Fitting a Small Helical Protein to a DUF4406 Domain

This target asks a binder to solve two problems at once. Its binding site is built mostly from helices, and between them lies a greasy surface formed by Val55, Leu58, Ala59, Leu82 and Leu86. Around that surface sit charged residues: Arg52, Arg74 and Arg85 carry positive charge, while Glu60, Asp62 and Asp87 carry negative charge. A good partner has to bury nonpolar side chains in the middle without placing the wrong charge at the edge.

The target is a DUF4406 domain-containing protein from Coriobacteriia.

Target sequence: MRVYVAGPVTGRPRRNLAMFEHAAKQLVQAGHVPVVPHRHVPAQAEWHVAMRRCVALLAECDGVCLLPGWRGSRGAQTEYLLAMRLDMDVRELSRWTG

The binder is a 92-residue minibinder.

Starting binder sequence: MRRRFEEEFEEELEDEDFSEEEKQVLPEFMLELIAELRENFEDDDYGSSDDFTSSDVFYFTLDFMRNIVRYGSRRTKRTFRRRLRERKRKRA

Co-folded model of the target and the binder:
Amino acid sequence: MRVYVAGPVTGRPRRNLAMFEHAAKQLVQAGHVPVVPHRHVPAQAEWHVAMRRCVALLAECDGVCLLPGWRGSRGAQTEYLLAMRLDMDVRELSRWTG
Amino acid sequence: MRRRFEEEFEEELEDEDFSEEEKQVLPEFMLELIAELRENFEDDDYGSSDDFTSSDVFYFTLDFMRNIVRYGSRRTKRTFRRRLRERKRKRA
Repeated sequence: MRVYVAGPVTGRPRRNLAMFEHAAKQLVQAGHVPVVPHRHVPAQAEWHVAMRRCVALLAECDGVCLLPGWRGSRGAQTEYLLAMRLDMDVRELSRWTG
Repeated sequence: MRRRFEEEFEEELEDEDFSEEEKQVLPEFMLELIAELRENFEDDDYGSSDDFTSSDVFYFTLDFMRNIVRYGSRRTKRTFRRRLRERKRKRA
């Protein structure tokens, strides 16, 4: 399953990359194909440009992996709402691995 | 905003096998989604490039729906069309 990794990026050290890549490893080990926004969106992109690219990536996925802190991220909340409206498989990371 | 959405999405509607019923409810579905997204970002006085504006929410939602139609998985496209049909059958 293609699984979009959603979580806080802006305002976090190194754009929270370590947490996203940890989740990606866990998803691969569980037999999924992770989609990590850092791999597709330039780090210097303005927020609205980044969001437009991210929702395009999300549209190509079947599920969403929610990282800790996602509720405090406007970007992750946006991705969550869109995914829920399409009945995508939306789960926190622990539910994808266990 | 409904009329602007219909104009921006017209090509996708013609290129996909949407029923007339689905075409009729699509703008309302999008407006509801836009309203929900704006509620998440309410009361921010940024009015700048660093945050969602009314226009940004419209275009983010437009891009999302456009990419579902153009590049979405079969599962995602099927769910999208089912949601449109359910919207039409919804009665208060």

In the starting model, the binder's Phe64 fills the greasy center, with Ile68 beside it. The binder's Asp63 pairs with the target's Arg52, and its Arg82 and Arg83 pair with the target's Asp87. All structures and all effects on binding described here were computed by a structure prediction model; none was measured. Each trial alters the running best, and its substitutions are carried forward only if binding is predicted to improve.

Trial 1. In terms of predicted binding, arginine 83 to lysine is an improvement over the running best, and it is carried forward. Position 83 lies on the binder's last helix. Arg83 hydrogen-bonds through its side chain to the backbone of the target's Arg85 and forms a salt bridge with the target's Asp87. Lys83 keeps both and also lies against the target's Arg85 and Leu86. Probably the retained positive charge matters most, with the extra packing as a bonus.

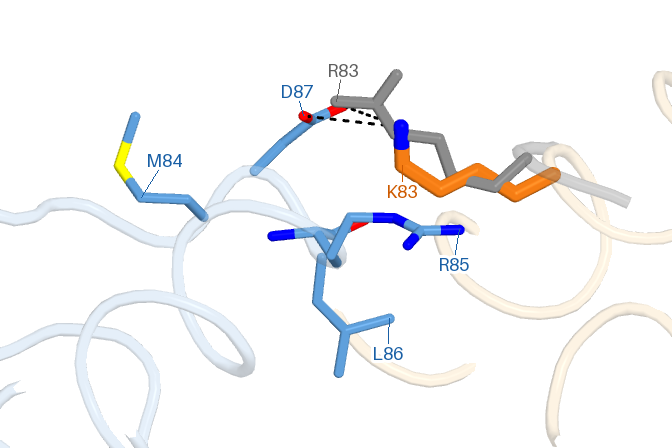
Arginine 83 to lysine, with the old side chain in gray, the new one in orange and the target's Met84, Arg85, Leu86 and Asp87 in blue. Only one of the repeated predictions is pictured each time, with dashes for its possible hydrogen bonds; some don't hold up in repeat predictions, and the text doesn't count them.

Trial 2. Serine 48 to aspartate together with phenylalanine 60 to isoleucine makes predicted binding stronger, and both are carried forward. Residue 48 has no steady target contact before or after. On the fourth helix, Phe60 touches the target's Met51, Arg52, Val55 and Thr78; Ile60 keeps all but Thr78. Nearby, the binder's Asp63 now packs against the target's Arg52, and its Phe64 reaches Met88. A smaller nonpolar side chain may simply fit better here, but the pair was not separated.

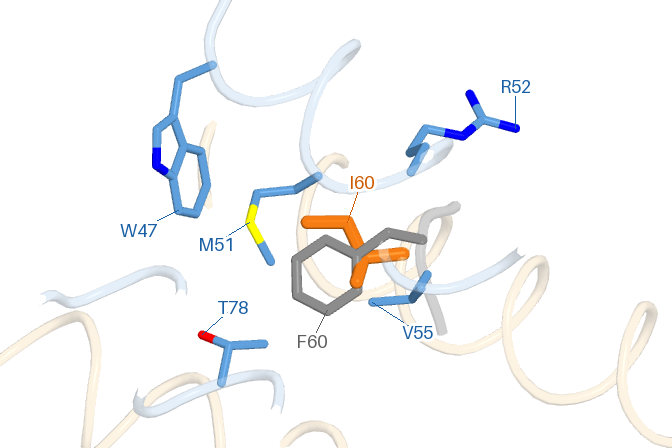
Phenylalanine 60 to isoleucine, near the target's Trp47, Met51, Arg52, Val55 and Thr78.

Trial 3. Predicted scoring of aspartate 50 to valine against the target places it level with the running best, which stays as it was. Asp50 sits in a loop and touches nothing steadily; Val50 rests on the target's Trp47, a sensible nonpolar match. The binder's Tyr46 also gains contact with the target's Ser73 and Gln77, and the backbones of the binder's Gly47 and the target's Gly72 hydrogen-bond. The contacts do not explain why these additions bring no predicted gain.

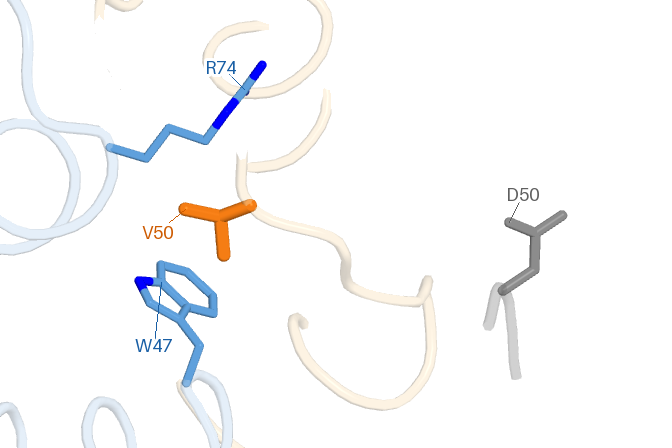
Aspartate 50 to valine, with the old binder laid onto the new pose, near the target's Trp47 and Arg74.

Trial 4. Change: leucine 33 to arginine, leucine 37 to phenylalanine and aspartate 56 to asparagine. Predicted effect on the binder's hold on the target: looser. The set is dropped. Phe37 keeps Leu37's contacts with the target's Thr78 and Leu81, and Asn56 still packs against His48, as Asp56 did. Arg33, however, puts a positive charge beside the target's Arg85, where Leu33 was neutral. Repulsion there is a plausible cause, though no variant isolates it.

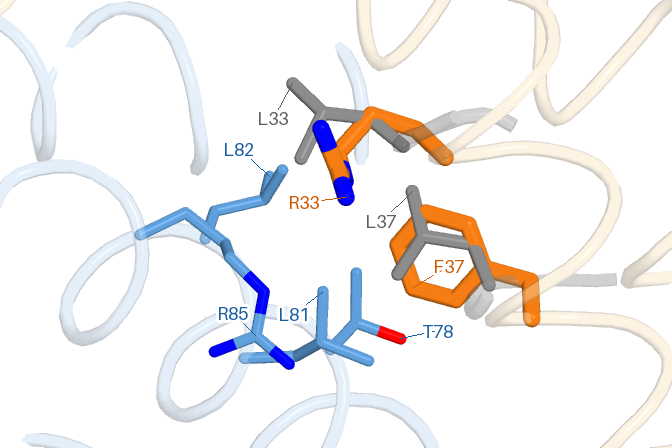
Leucine 33 to arginine and leucine 37 to phenylalanine, near the target's Thr78, Leu81, Leu82 and Arg85.

Trial 5. The double mutation of phenylalanine 64 to serine and arginine 75 to proline is predicted to compromise affinity for the target severely, so neither change is kept. Phe64 had filled the greasy center, touching the target's Val55, Leu58, Ala59, Leu82, Leu86 and Met88. Arg75, on the last helix, only grazed Asp87. With both changed, the model can no longer place the binder reliably. Small, polar Ser64 would leave that center poorly filled, but proline also disrupts helices, so the blame may be shared.

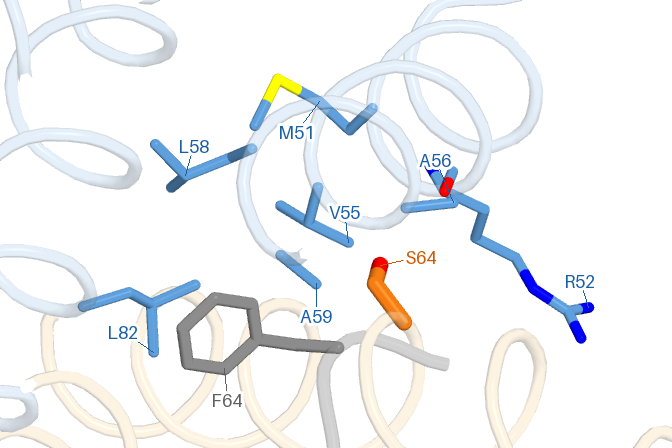
Phenylalanine 64 to serine, with the variant laid onto the earlier design's pose, near the target's Met51, Arg52, Val55, Ala56, Leu58, Ala59 and Leu82.

Trial 6. The predicted complex formed by the target and the binder bearing isoleucine 68 to lysine and phenylalanine 80 to leucine is likely much looser than with the running best, which is retained. Lys68 still lies on the target's Ala59 and Leu86, as Ile68 did, and its side chain adds a hydrogen bond to the backbone of Ala59. Leu80 makes only slight contact with Leu86, where Phe80 packed firmly. The binder's Phe29 gains Leu86, while its Phe64 loses Met88 and its Thr76 loses a hydrogen bond to Asp62. A likely cost is placing lysine's charge in nonpolar surroundings.

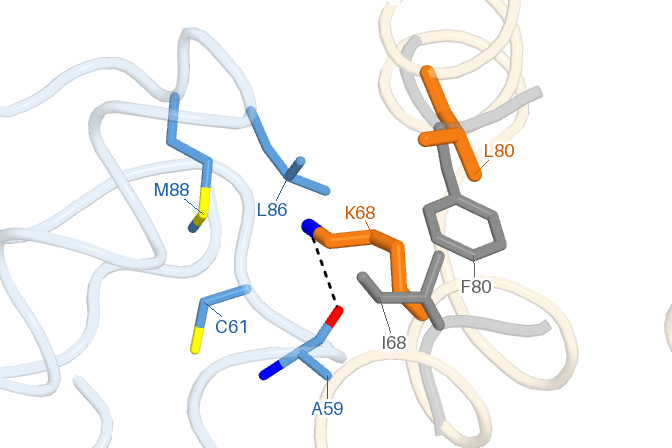
Isoleucine 68 to lysine and phenylalanine 80 to leucine, near the target's Ala59, Cys61, Leu86 and Met88.

Trial 7. In terms of predicted binding, the combination of asparagine 40 to leucine, aspartate 50 to valine and phenylalanine 80 to leucine is an improvement over the running best, and all three are carried forward. Asn40, on the second helix, had no steady contact; Leu40 packs against the target's Gln77 and Thr78, and its backbone hydrogen-bonds to Arg74. Val50 again meets Trp47, and Leu80 again only grazes Leu86. Elsewhere, the binder's Phe29 reaches Leu86, its Tyr46 reaches Gly72, and the backbone of its Asp43 bonds to Arg74. Valine 50 alone was level, so the gain may come from the new nonpolar contact at 40 or from the combination.

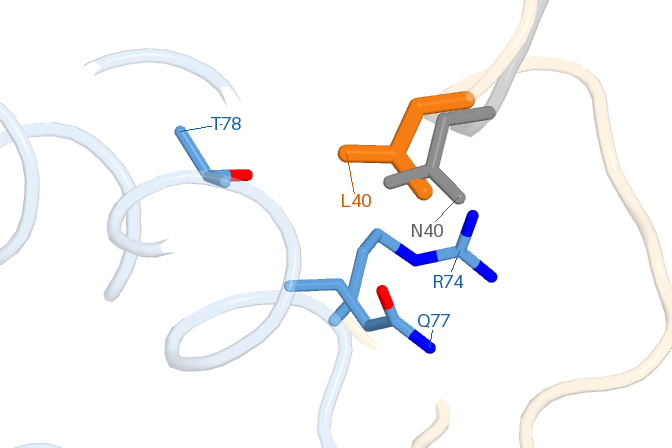
Asparagine 40 to leucine, near the target's Arg74, Gln77 and Thr78.

Trial 8. Aspartate 51 to asparagine makes predicted binding no different, and the running best stands. This loop residue has no steady target contact in either form. Two contacts with the target's Arg74 disappear elsewhere: packing by the binder's Phe41 and a hydrogen bond from the side chain of its Asp48 to the Arg74 backbone. Neither seems essential to the prediction.

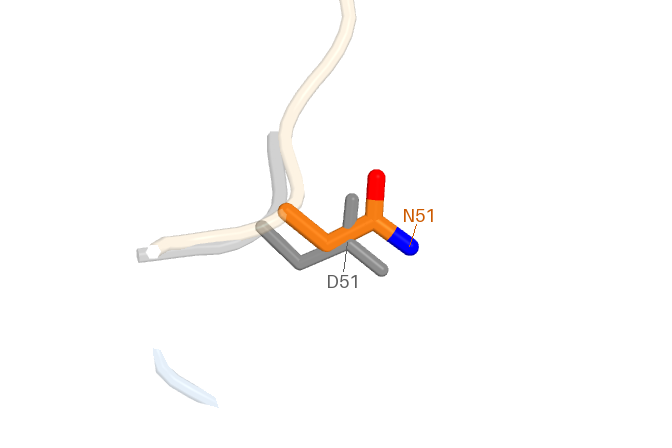
Aspartate 51 to asparagine, with no target residue close enough to be drawn.

Trial 9. Predicted scoring of phenylalanine 52 to glutamine with aspartate 56 to asparagine places the pair level with the running best, which is unchanged. Phe52, in a loop, had only brushed the target's Trp47, and Gln52 has no steady contact. Asn56 packs on His48 just as Asp56 did. The binder loses backbone hydrogen bonds from Phe41 and Asp43 to Arg74, and Tyr46 leaves Gly72. With so little resting on Phe52 in this pose, its removal is plausibly cheap.

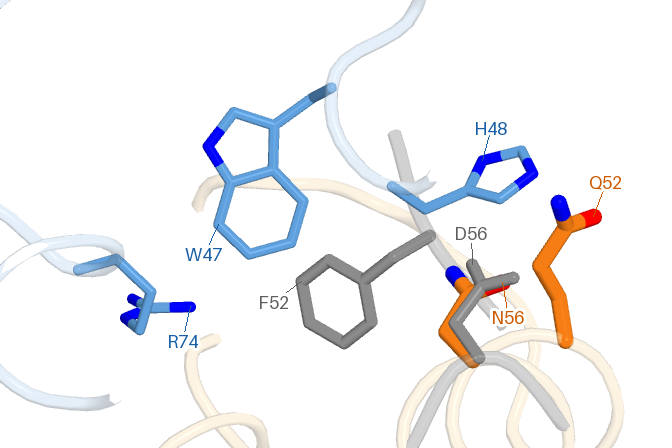
Phenylalanine 52 to glutamine and aspartate 56 to asparagine, near the target's Trp47, His48 and Arg74.

Trial 10. Change: leucine 37 to isoleucine, phenylalanine 41 to tryptophan and asparagine 67 to methionine. Predicted effect on the binder's hold on the target: neither tighter nor looser. The running best remains. Ile37 keeps the target's Thr78 but trades Leu81 for Leu82. Trp41 keeps Trp47 and the backbone hydrogen bond to Arg74; it stops packing on Arg74 and Thr78 but hydrogen-bonds to Thr78. Met67 adds Glu60 to Asn67's contact with Ala56. Elsewhere, Phe29 loses Leu86 and Leu40 loses its backbone bond to Arg74, so gains and losses may roughly cancel.

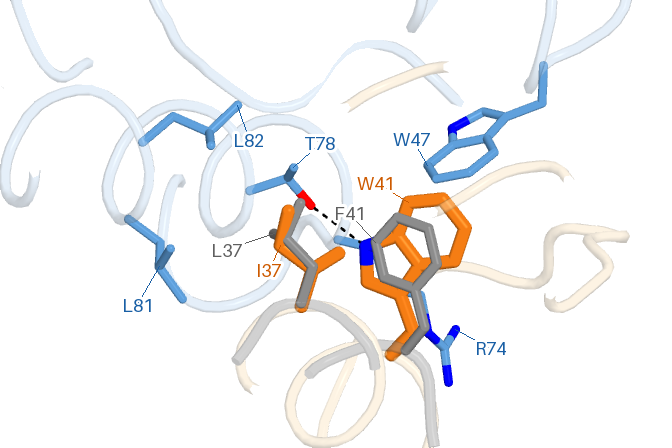
Leucine 37 to isoleucine and phenylalanine 41 to tryptophan, near the target's Trp47, Arg74, Thr78, Leu81 and Leu82.

Trial 11. The double mutation of tyrosine 59 to phenylalanine and phenylalanine 64 to tyrosine is predicted to spare affinity for the target, with no gain to carry forward. Phe59 packs on the target's Arg52 as Tyr59 did. Tyr64 keeps Phe64's contacts except Met88, and its side chain hydrogen-bonds to the backbone of Leu82. The binder's Asp48 also touches Thr10. Keeping a large aromatic ring at 64 probably preserves most of what that position offers.

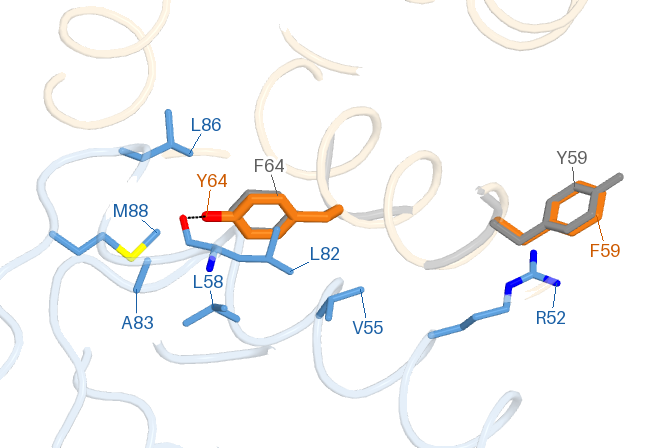
Tyrosine 59 to phenylalanine and phenylalanine 64 to tyrosine, near the target's Arg52, Val55, Leu58, Leu82, Ala83, Leu86 and Met88.

Trial 12. The predicted complex formed by the target and the binder bearing aspartate 56 to leucine and phenylalanine 64 to histidine is likely far looser than with the running best, and both changes are dropped. Leu56 gains the target's Trp47 while keeping His48, and the binder's Phe52 also reaches His48. His64 keeps Val55, Leu82 and Leu86 but loses Leu58, Ala59 and Met88. The contacts lost around Arg74 and Gly72 match those lost in trial 9, which was level, so they are unlikely to be the whole cause. Histidine is smaller and more polar than phenylalanine, a probable handicap in this greasy center.

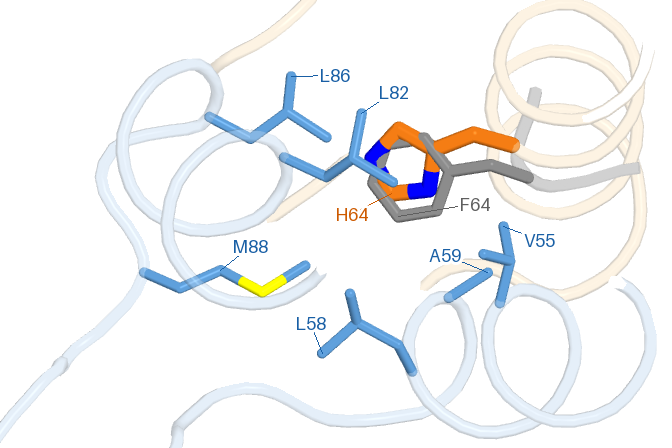
Phenylalanine 64 to histidine, near the target's Val55, Leu58, Ala59, Leu82, Leu86 and Met88.

Trial 13. In terms of predicted binding, leucine 80 to proline with lysine 83 to aspartate is a large step backward from the running best, which is kept. Leu80 only grazed the target's Leu86, but Lys83 held the Arg85 backbone, packed on Arg85 and Leu86, and paired with Asp87. The changed binder has no dependable placement. Asp83 would set negative charge against Asp87, and proline can break a helix; either could contribute.

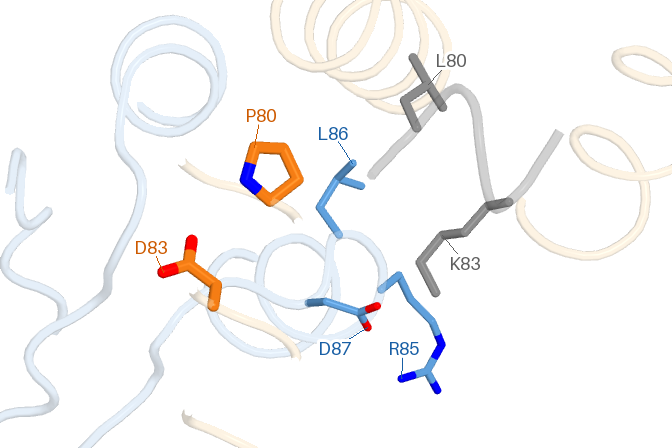
Leucine 80 to proline and lysine 83 to aspartate, with the variant laid onto the earlier design's pose, near the target's Arg85, Leu86 and Asp87.

Trial 14. Aspartate 43 to histidine together with tyrosine 71 to valine makes predicted binding no different, so neither is adopted. Asp43's backbone hydrogen bond to the target's Arg74 gives way to a slight touch from His43. Val71 still packs on Glu60, as Tyr71 did. The binder's Phe52 gains Arg74 and its Thr76 gains Leu86, while Leu40 loses its backbone bond to Arg74 and Ile68 loses Leu86. This mixed exchange is consistent with a level result.

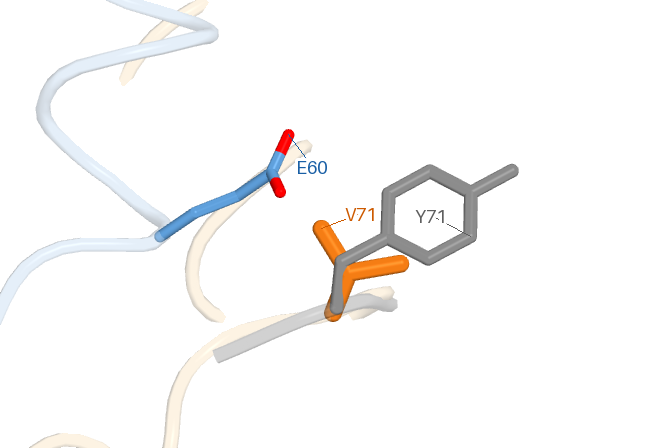
Tyrosine 71 to valine, near the target's Glu60.

Trial 15. Predicted scoring of aspartate 56 to glutamine against the target places it level with the running best, which carries on. Gln56 packs on the target's His48 like Asp56 and adds a hydrogen bond to it. Meanwhile, the binder's Asp48 loses its side-chain bond to the Arg74 backbone. One polar contact may offset the other.

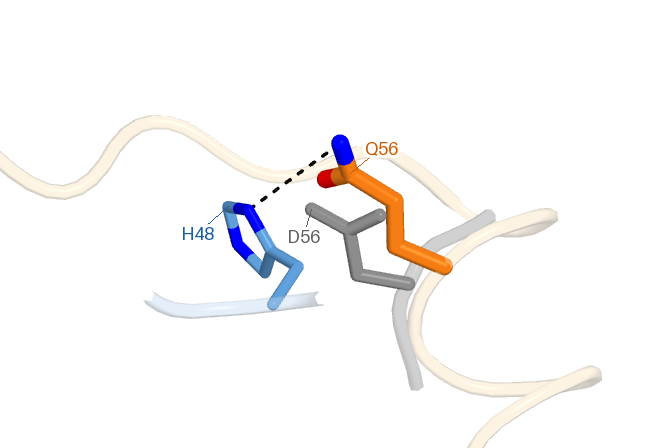
Aspartate 56 to glutamine, near the target's His48.

Trial 16. Change: aspartate 63 to threonine and asparagine 67 to threonine. Predicted effect on the binder's hold on the target: neither tighter nor looser. The running best stays. Thr63 gives up Asp63's salt bridge with the target's Arg52 but still packs there and adds Val55. Thr67 adds Ala59 to Ala56. The binder's Asp48 packs on Arg74, while Leu40 loses its backbone bond there. The added packing may compensate for the lost charge pair.

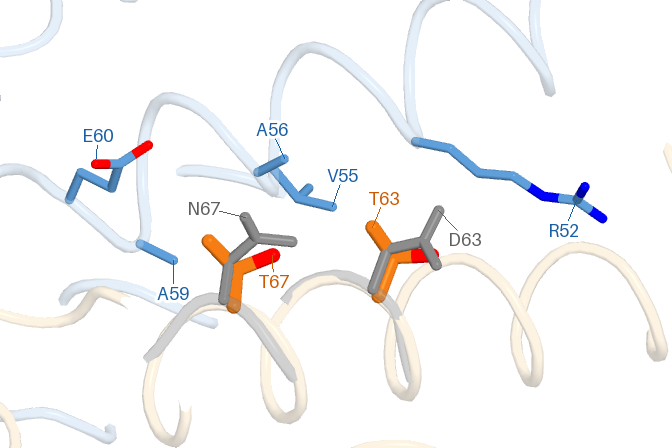
Aspartate 63 to threonine and asparagine 67 to threonine, near the target's Arg52, Val55, Ala56, Ala59 and Glu60.

Trial 17. The double mutation of leucine 33 to glycine and leucine 40 to lysine is predicted to boost affinity for the target, and both are carried forward. Leu33 had packed on the target's Leu82 and Arg85; Gly33 only skims Arg85. Leu40's contacts with Arg74, Gln77 and Thr78 vanish, and Lys40 makes no steady ones. Yet the whole pose shifts: the binder's Phe29 packs on Arg85 and bonds to it through its backbone, and Met30 reaches Leu82. In exchange, Glu36 loses Leu81 and its salt bridge with Arg85, and Leu37 loses Thr78. Removing bulk at 33 may allow the shift, but the two changes were not tested apart.

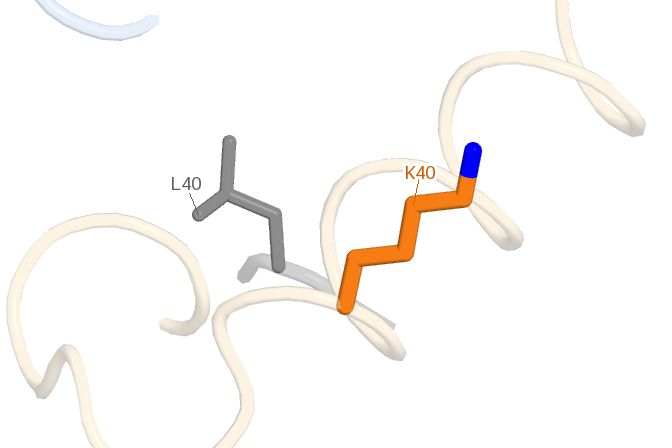
Leucine 40 to lysine, with the old binder laid onto the new pose and no target residue close enough to be drawn.

Trial 18. The predicted complex formed by the target and the binder bearing valine 50 to asparagine and aspartate 56 to isoleucine is likely far looser than with the running best, so both are rejected. Val50 had come to pack on the target's Arg74 and Gln77; Asn50 has no steady contact. Ile56 packs on Trp47 and His48, which Asp56 merely grazed along with Arg74. The pose moves again: Leu37 regains Thr78 but loses Met84 and Arg85, Phe41 gains Trp47 and Arg74, and Met30 loses Leu82. Losing the contacts of the shifted pose may outweigh the packing gained.

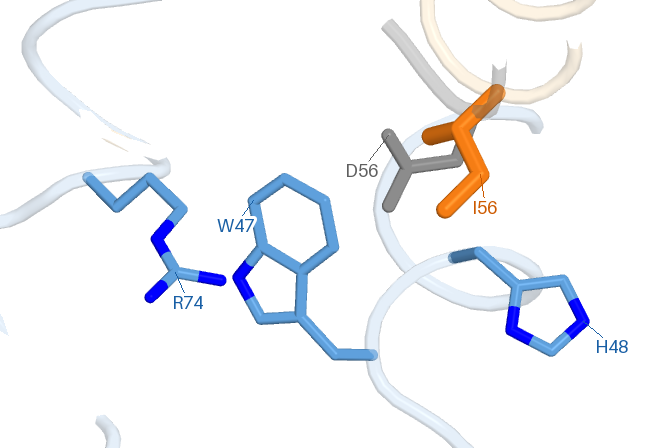
Aspartate 56 to isoleucine, near the target's Trp47, His48 and Arg74.

Trial 19. In terms of predicted binding, the combination of proline 27 to valine, aspartate 63 to valine and threonine 79 to lysine is a large step backward from the running best, which is kept. Residue 27 has no steady contact in either form. Val63 packs on the target's Arg52, Val55 and Ala56 but cannot form Asp63's salt bridge with Arg52. Lys79 still packs on Asp87 and adds a side-chain hydrogen bond to its backbone. The pose shifts: Glu32 and Glu36 pair with Arg85 and Leu37 gains Thr78, while Met30 loses Leu82 and Arg85 and Ile34 loses Leu81. The contacts do not show which substitution is responsible.

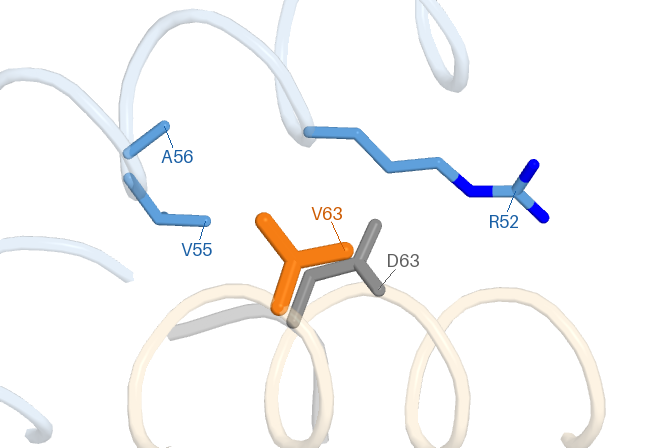
Aspartate 63 to valine, near the target's Arg52, Val55 and Ala56.

The overall best is therefore the design from trial 17. It differs from the start by Gly33, Lys40, Asp48, Val50, Ile60, Leu80 and Lys83, and its binding is predicted to be far stronger than that of the starting binder.

Final binder sequence: MRRRFEEEFEEELEDEDFSEEEKQVLPEFMLEGIAELREKFEDDDYGDSVDFTSSDVFYITLDFMRNIVRYGSRRTKRTLRRKLRERKRKRA

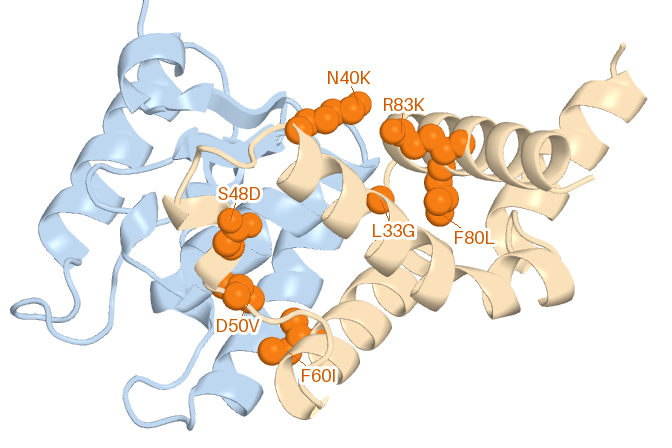
The whole final complex, with the target in pale blue, the binder in pale orange and the side chains that differ from the start as orange spheres.

What does this target want from a binder? The predictions favor a large aromatic side chain at 64, in the greasy center: tyrosine was tolerated there, while serine and histidine appeared only in sets that fell far behind. They favor a nonpolar residue at 68. Lysine there came with leucine 80, but leucine 80 also belonged to an improved set, which points suspicion at the lysine. Isoleucine suits 60, although it arrived alongside aspartate 48.

At the charged edge, position 83 wants positive charge facing the target's Asp87. Lysine is predicted to beat arginine there, the clearest single-substitution lesson, while aspartate belonged to a failing pair. Near the target's Arg85, glycine 33 accompanied a gain and arginine 33 a loss, so added positive charge at 33 looks unwise. Aspartate 63 is worth keeping for its pairing with Arg52: threonine was level before the pose shifted, but valine sat in a losing set afterward.

Valine at 50 is a reasonable choice, level alone and useful within a set. At 56, aspartate and glutamine serve equally well and asparagine gave mixed company, while leucine and isoleucine appeared only in sets that fell sharply. Proline at 75 or 80, within the last helix, is best avoided, though neither was tried alone. Positions 41, 43, 51, 52, 59, 67 and 71 accepted the changes tried, but all before the final shift in pose. Phe52 now packs on the target's Thr78, Leu81 and Leu82, so its earlier tolerance may no longer hold.